# A nanobody against the PHD finger protein ALFIN-LIKE

A tryptophan on a strand, next to a helix bearing acidic residues and a leucine, was the landmark of this site on the PHD finger protein ALFIN-LIKE from Mesangiospermae. The binder was a 125-residue nanobody. All structures and outcomes here were computed rather than measured, with effects on binding inferred from models of the complex.

Target sequence: MASVSSSPRTVEEIFKDYSSRRGGIVRALTDDVDEFYGLCDPEKDNLCLYGHSNETWEVSLPAEEVPPELPEPALGINFARDGMTRSDWLSLIAVHSDCWLLSVAFYLGGISFLGHAFSDCF

Starting nanobody: QVQLVESGGGLVQAGGSLRLACIASGRPDTIYATAWFRQAPGKEREFVAAINLIDDSTYYGESVKGRFTISRDNAKNTVYLQMNRLKPEDTAVYFCAATRSGGGSYDDPDLYKFWGQGTQVTVSS

Computed backbone of the complex, before any changes:
């Protein structure tokens, strides 16, 4: 019963949600990249990059509540920023974000086998 | 997490000035942008002004352009709205709002996840 706190979603709704979150992340890594790079200060606590269903992006701390409402993205992306080239760092973030976007899509679809896909992102 | 408190509202005669302040706490260093919205009784919430805290870009609603100025004091985690040449039509509850999200439209209330309680501004003729 706890798994039905929100309405079941169709494949089309899940894909639209995926696409919108991806659009936000792409904007952070392209059009807004200088702002994104500056926000990922290595001296702060571990930060995450989120894409939202309204095509926005956000750099913030991981969710405080356990369990979180959605799968969490890669933690501490800011810690590696100054330890590699900008191009390499952005490529790493893009890979982590792709994995996160898939995990959110499968979570919203309720497919239990996705619980084992954790190893596929690492 | 982020908490916003407005101050500076009150009663003022038409043609007068007020300065609103929005003080952020919790994790104010995580705020990407701060905006002011206003709502008069029986009307929809209206965008007033926004400031991007990364590059200090400012944005204004058409009805307040040229009369209102948004600014910030980073050391005090405070965003100000200077309101000049006030008109009775400016009477409303003014809300401070903040977002950690980039890439959205500043005049869209759904961009903003953190909201203050509001401060009343009343402009008498």
């Amino acid at each position: 019963m706890a798994s039905v706190s929100s309405s079941p979603r169709t494949v089309e709704e899940i894909f639209k949600d995926y696409s919108s979150r991806r659009g936000g992340i792409v904007r952070a890594l392209t059009d807004d990249v200088d702002e994104f790079y500056g926000l990922c200060d290595p001296e702060k606590d571990n930060l995450c990059l989120y894409g939202h269903s309204n095509e926005t992006w956000e750099v913030s701390l991981p969710a405080e509540e356990v369990p979180p409402e959605l799968p969490e993205p890669a933690l501490g992306i800011n810690f590696a920023r100054d330890g590699m080239t900008r191009s390499d760092w952005l490529s790493l973030i893009a890979v982590h974000s792709d994995c996160w976007l898939l995990s959110v899509a499968f979570y919203l679809g309720g497919i239990s086998f996705l619980g084992h896909a954790f190893s596929d992102c690492f | 997490q982020v908490q916003l408190v407005e101050s500076g509202g009150g009663l003022v005669q038409a043609g007068g000035s007020l300065r609103l302040a929005c003080i952020a706490s919790g994790r104010p260093d995580t705020i990407y942008a701060t905006a002011w919205f206003r709502q008069a009784p029986g009307k929809e919430r209206e965008f007033v002004a926004a400031i991007n805290l990364i590059d200090d870009s400012t944005y204004y609603g058409e009805s307040v352009k040229g009369r209102f100025t948004i600014s910030r004091d980073n050391a005090k985690n405070t965003v100000y709205l200077q309101m000049n040449r006030l008109k009775p039509e400016d009477t409303a509850v003014y809300f401070c709002a903040a977002t950690r999200s980039g890439g959205g439209s500043y005049d869209d209330p759904d961009l903003y996840k953190f909201w203050g309680q509001g401060t009343q501004v009343t402009v008498s003729s």

Numbering runs sequentially along each chain, not by an antibody scheme, and every edit is to the binder.

At the start, the nanobody's Y32 in CDR1 lay against the target's tryptophan, W57, and hydrogen-bonded to target E35. In CDR2, N52 also bonded to E35, and I54 rested on target E35 and L39. In CDR3, G102 made a backbone-to-backbone hydrogen bond with W57, and G103 a backbone bond to target R27. Salt bridges joined binder D29 to target K44 and binder R100 to target E58.

## 1. Y32L and D56G

This variant ranked better than the start and became the running best. Leucine in CDR1 gave up the tyrosine's hydrogen bond to target E35, but still touched E35 and W57 and added target L39. Binder D29 and T30 settled against target K44 and L47, while R100 lost its salt bridge. Position 56 in CDR2 made no lasting contact either way, so a closer hydrophobic fit at 32 was the likelier, though unisolated, cause.

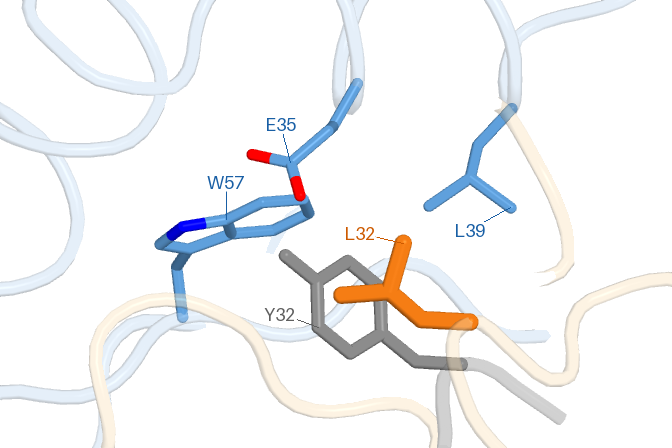
Y32L beside target E35, L39 and W57, with the old side chain gray, the new one orange and the target's residues blue. In every panel, a dashed line is a polar contact in that particular model; only those that persist from model to model count as bonds in the text.

## 2. G102Y, G103S and G104L

Together these CDR3 edits ranked far worse, and the variant could not be placed reliably. In the running best, the backbones of G102 and G103 bonded to target W57 and D32, while G104 grazed target T56. Glycine permits close approach and unusual backbone angles, which the loop may have needed.

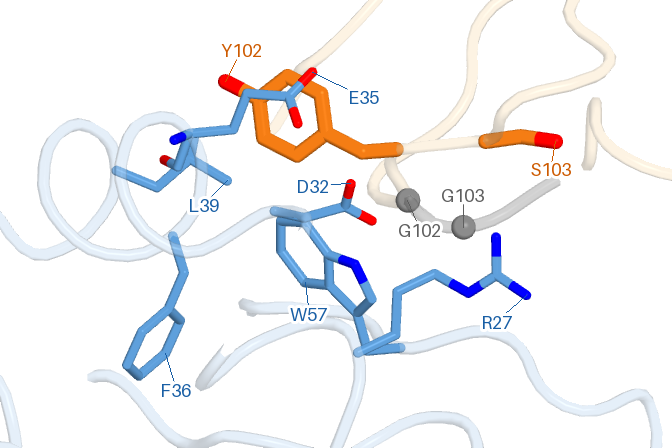
G102Y and G103S laid onto the earlier design's pose, near target R27, D32, E35 and W57.

## 3. I54K

Lysine at this CDR2 position was predicted to diminish binding sharply, and left the binding mode uncertain. The isoleucine had rested on target L39. Despite the acids nearby, this spot apparently suited a hydrophobic side chain more than a positive one.

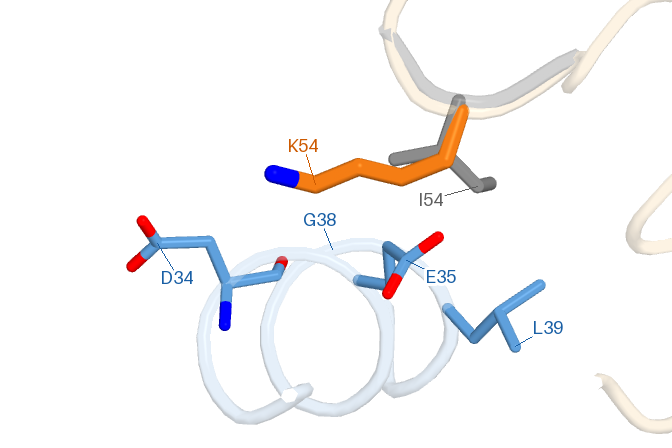
I54K laid onto the earlier design's pose, with target D34, E35, G38 and L39.

## 4. D55I

D55I was expected to enhance affinity and was carried forward. The CDR2 aspartate had sat close to target E35, like charge against like. Isoleucine lay against target D34 and E35 instead, probably relieving repulsion while covering the carbon portions of those residues.

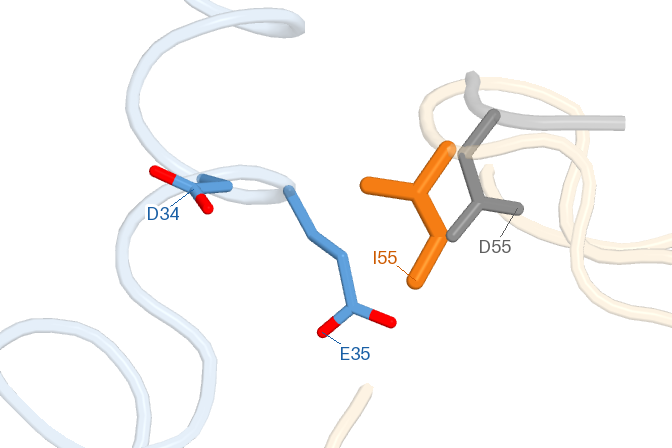
D55I next to target D34 and E35.

## 5. I55G, G102M and G103S

The combination ranked far lower, with no dependable model of the complex. It removed the side chain that had met target D34 and E35 and replaced the CDR3 glycines bonded to target W57 and D32. Either change could have been responsible.

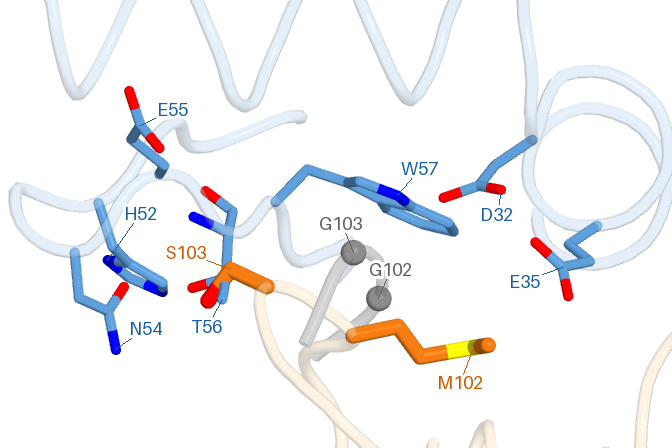
G102M and G103S laid onto the earlier design's pose, near target D32, E35, T56 and W57.

## 6. R27Y and I54F

A weaker binder was expected from this pair, so neither edit was kept. In CDR1, tyrosine preserved the arginine's contact with target L61 but lost its salt bridge to target D45. Phenylalanine at 54 still met target E35 and G38 but no longer L39. The ring may have fitted the helix less well, though the two losses could not be separated.

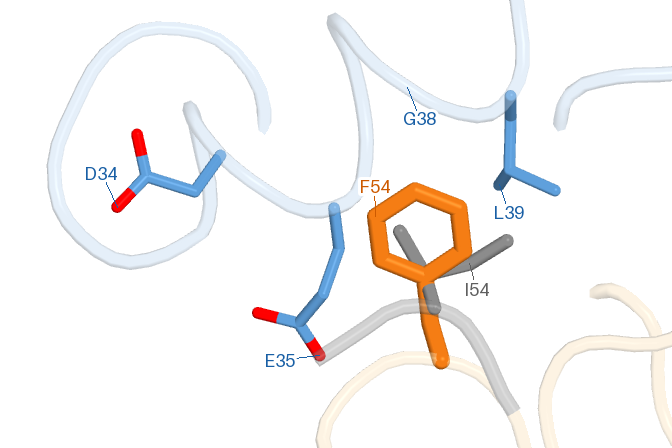
I54F beside target D34, E35, G38 and L39.

## 7. S101L

On its own, this CDR3 edit ranked far worse and yielded no trustworthy placement. Serine had only brushed target H52, T56, W57 and E58. A larger side chain might have disturbed the neighbouring glycines in this background, but the contacts did not establish a cause.

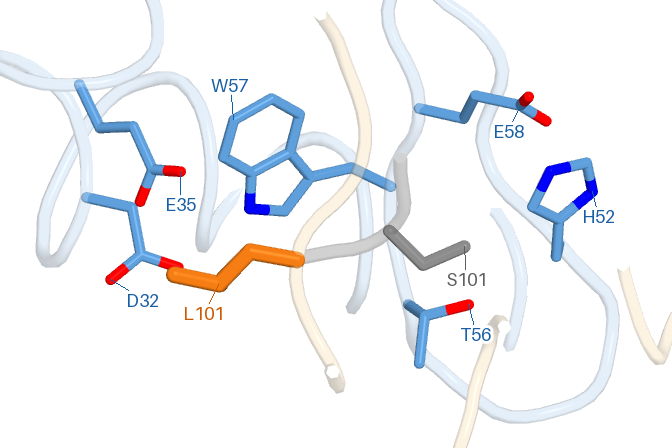
S101L with target H52, T56, W57 and E58.

## 8. D110N

Affinity was predicted to fall steeply with D110N. Neither side chain at this CDR3 position made a lasting contact with the target, yet the nanobody took up a different pose. Direct contacts offered no explanation, although the aspartate may have helped shape the loop.

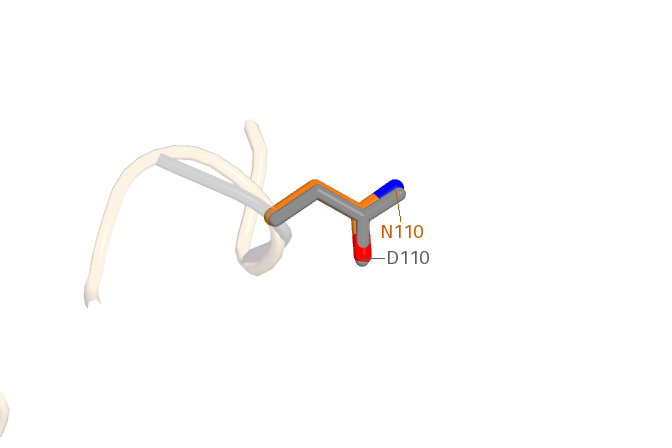
D110N with the old binder laid onto the new pose and no target residue close enough to draw.

## 9. S101Y

Tyrosine at 101 ranked far below the running best. Where serine had lightly touched the target's strands, the ring lay against target E35 and W57, but in a changed pose. The new contacts thus belonged to a less favored arrangement, perhaps because the original could not accommodate the ring.

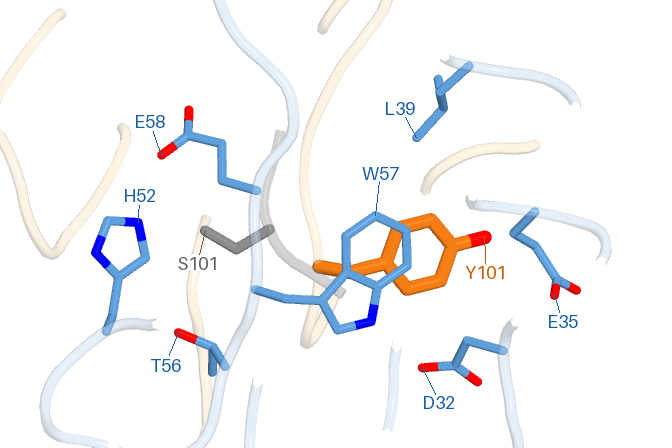
S101Y near target E35, L39, W57 and E58.

## 10. L32Y and I55S

These edits were predicted to diminish binding. Tyrosine regained its hydrogen bond to target E35 but lost L39, and serine only skimmed E35 where isoleucine had covered D34 and E35. Binder R100 recovered its salt bridge to target E58 but left S60. Binder R27 lost its bridge to target D45, and D29 its close fit against K44. The restored polar bonds apparently did not compensate.

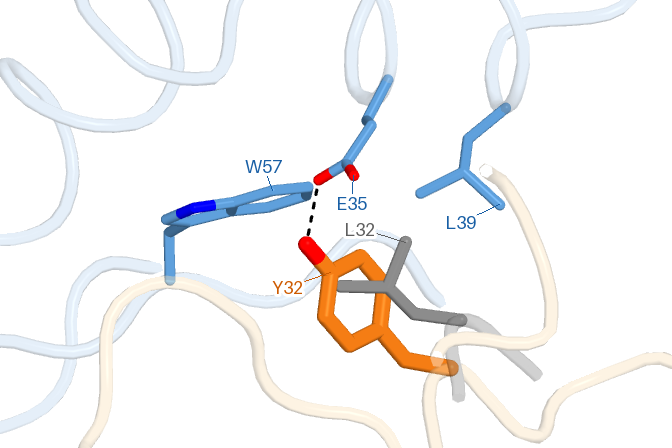
L32Y with target E35, L39 and W57.

## 11. P28T, S101L and D108R

This variant ranked higher, and all three edits entered the running best. L101 lay against target E58, which serine had hardly reached. Position 28 in CDR1 and position 108 in CDR3 had no persistent target contact before or after. Binder R27 lost its bridge to target D45, and R100 its contact with target S60.

Since S101L alone had ranked far worse, its effect evidently depended on one or both companions. They may have altered loop shape or made the charge more suitable for an acidic site, but the contacts did not show how.

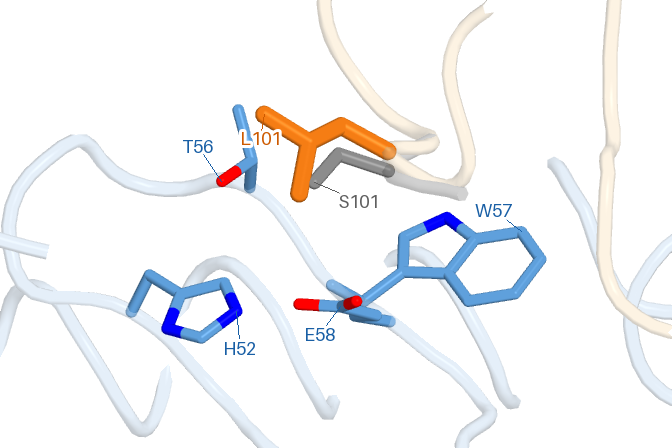
S101L alongside target H52, T56, W57 and E58.

## 12. I55F

Phenylalanine at 55 was expected to give a much weaker binder. It touched target D34 and E35 as isoleucine had, but binder I54 lost contact with E35. The ring may have displaced its neighbour, although that seemed a small change for so large a drop.

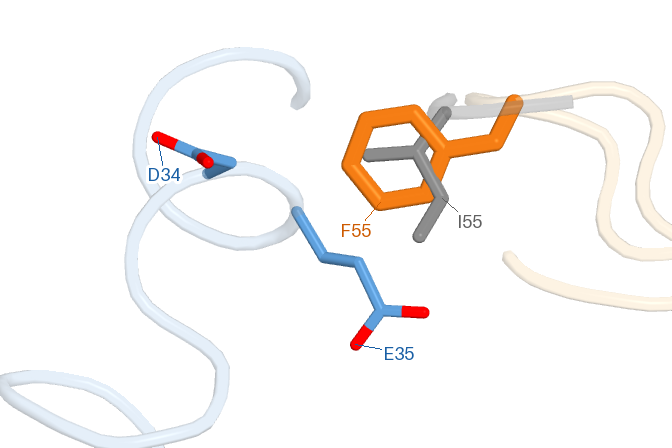
I55F against target D34 and E35.

## 13. L32Q

The glutamine variant ranked worse. It kept leucine's contacts with target L39 and W57 but lost E35, while binder G103 gained a backbone hydrogen bond to target R27. A polar amide was probably a poorer match than leucine for this largely hydrophobic patch.

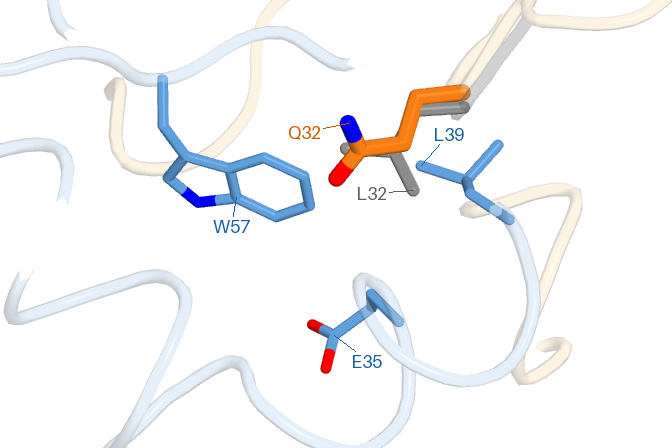
L32Q among target E35, L39 and W57.

## 14. R27Y

Made alone, R27Y was predicted to boost binding and became the running best. The binder's arginine had touched target L61 and by now formed a salt bridge with target E64. Tyrosine kept only L61, so its ring may have suited that leucine well enough to outweigh the bridge. This cast suspicion on I54F in variant 6, though the background had since changed.

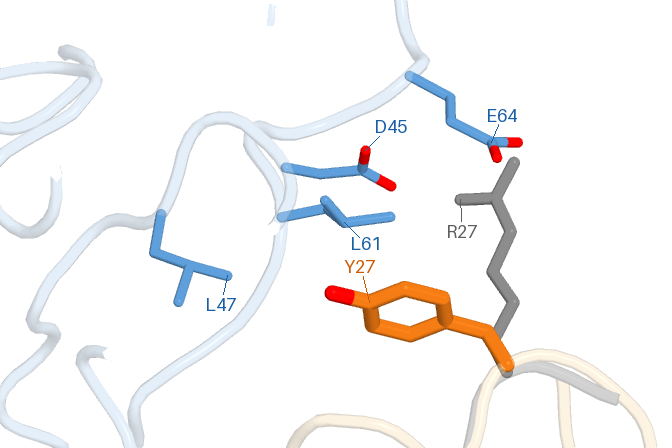
R27Y near target D45, L47, L61 and E64.

## 15. I55R, G102S and G103E

A large drop in rank followed these edits, and the pose could not be assigned with confidence. Arginine replaced the isoleucine lying on target D34 and E35, and both backbone-bonded glycines were lost. Glutamate at 103 could also have been repelled by target D32, but no edit could be singled out.

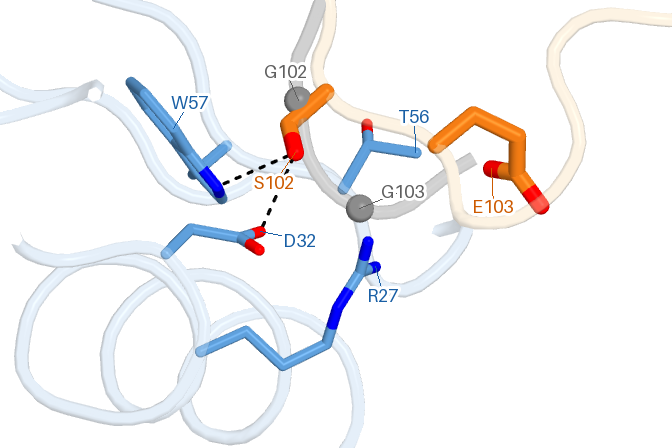
G102S and G103E with target R27, D32, T56 and W57.

## 16. Y27F, G102R and G104H

This set was expected to reduce affinity greatly. F27 still touched target L61. R102 kept the backbone bond to target W57, lay against W57 and D32, and formed a salt bridge with E35, but also came near the like-charged target R27. H104 lost glycine's faint touch on target T56, and binder G103 lost its bond to target D32. Repulsion or a distorted loop may have outweighed the added contacts.

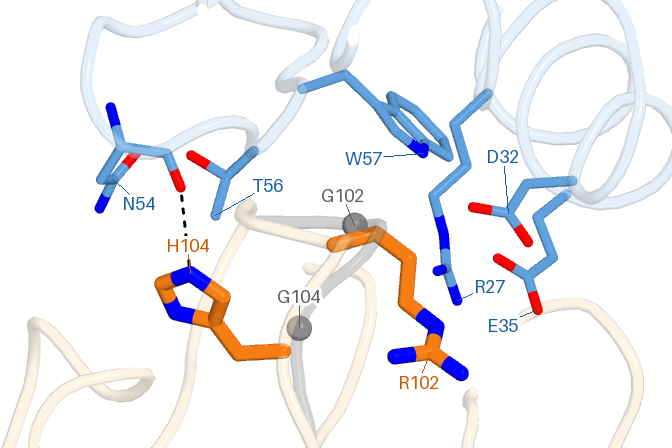
G102R and G104H near target R27, D32, E35 and W57.

## 17. Y106R

The ranking was essentially unchanged by Y106R, which was not kept. The CDR3 tyrosine had only grazed target E35, and arginine found no stable partner, consistent with a position at the fringe of the interface.

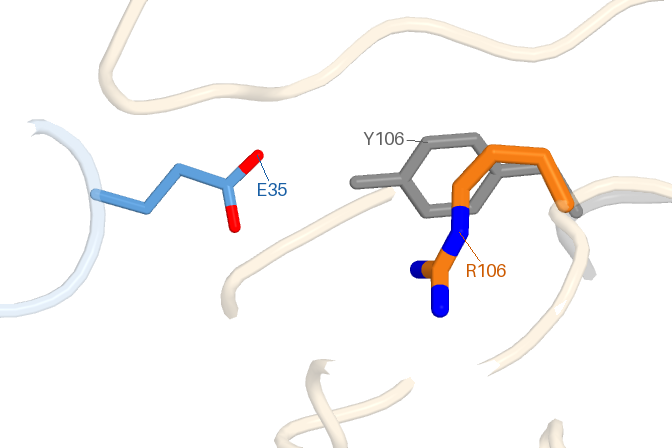
Y106R and target E35.

## The overall best design

Variant 14 was the overall best, carrying R27Y, P28T, Y32L, D55I, D56G, S101L and D108R. It ranked far better than the start, and its interface was predicted with confidence.

Final nanobody: QVQLVESGGGLVQAGGSLRLACIASGYTDTILATAWFRQAPGKEREFVAAINLIIGSTYYGESVKGRFTISRDNAKNTVYLQMNRLKPEDTAVYFCAATRLGGGSYDRPDLYKFWGQGTQVTVSS

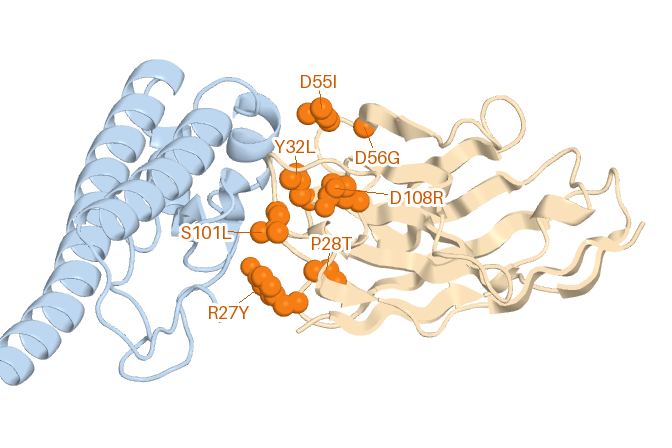
The whole final complex, with the target pale blue, the binder pale orange and the side chains that differ from the start as orange spheres.

## What this target wants from a binder

The predictions favored medium-sized aliphatic side chains against the target's helix, despite its acidity. These were leucine at binder position 32 for target E35, L39 and W57, isoleucine at 54 for E35, G38 and L39, and isoleucine at 55 for D34 and E35. At the edge, tyrosine at 27 was preferred against target L61 in the final background.

Polar anchors remained around this core, though none was edited: binder D29 to target K44, T30 to the backbone of V59, and N52 to E35. In CDR3, R100 and L101 lay against target E58, with the leucine favored only alongside P28T and D108R. The models also favored keeping the glycines at 102 to 104, where the backbone bonded to target W57 and D32, although those were only ever replaced in combinations.

The predictions argued against lysine at 54, aspartate or phenylalanine at 55, glutamine at 32, tyrosine at 101 and asparagine in place of D110. An added salt bridge or hydrogen bond was no guarantee of a higher rank.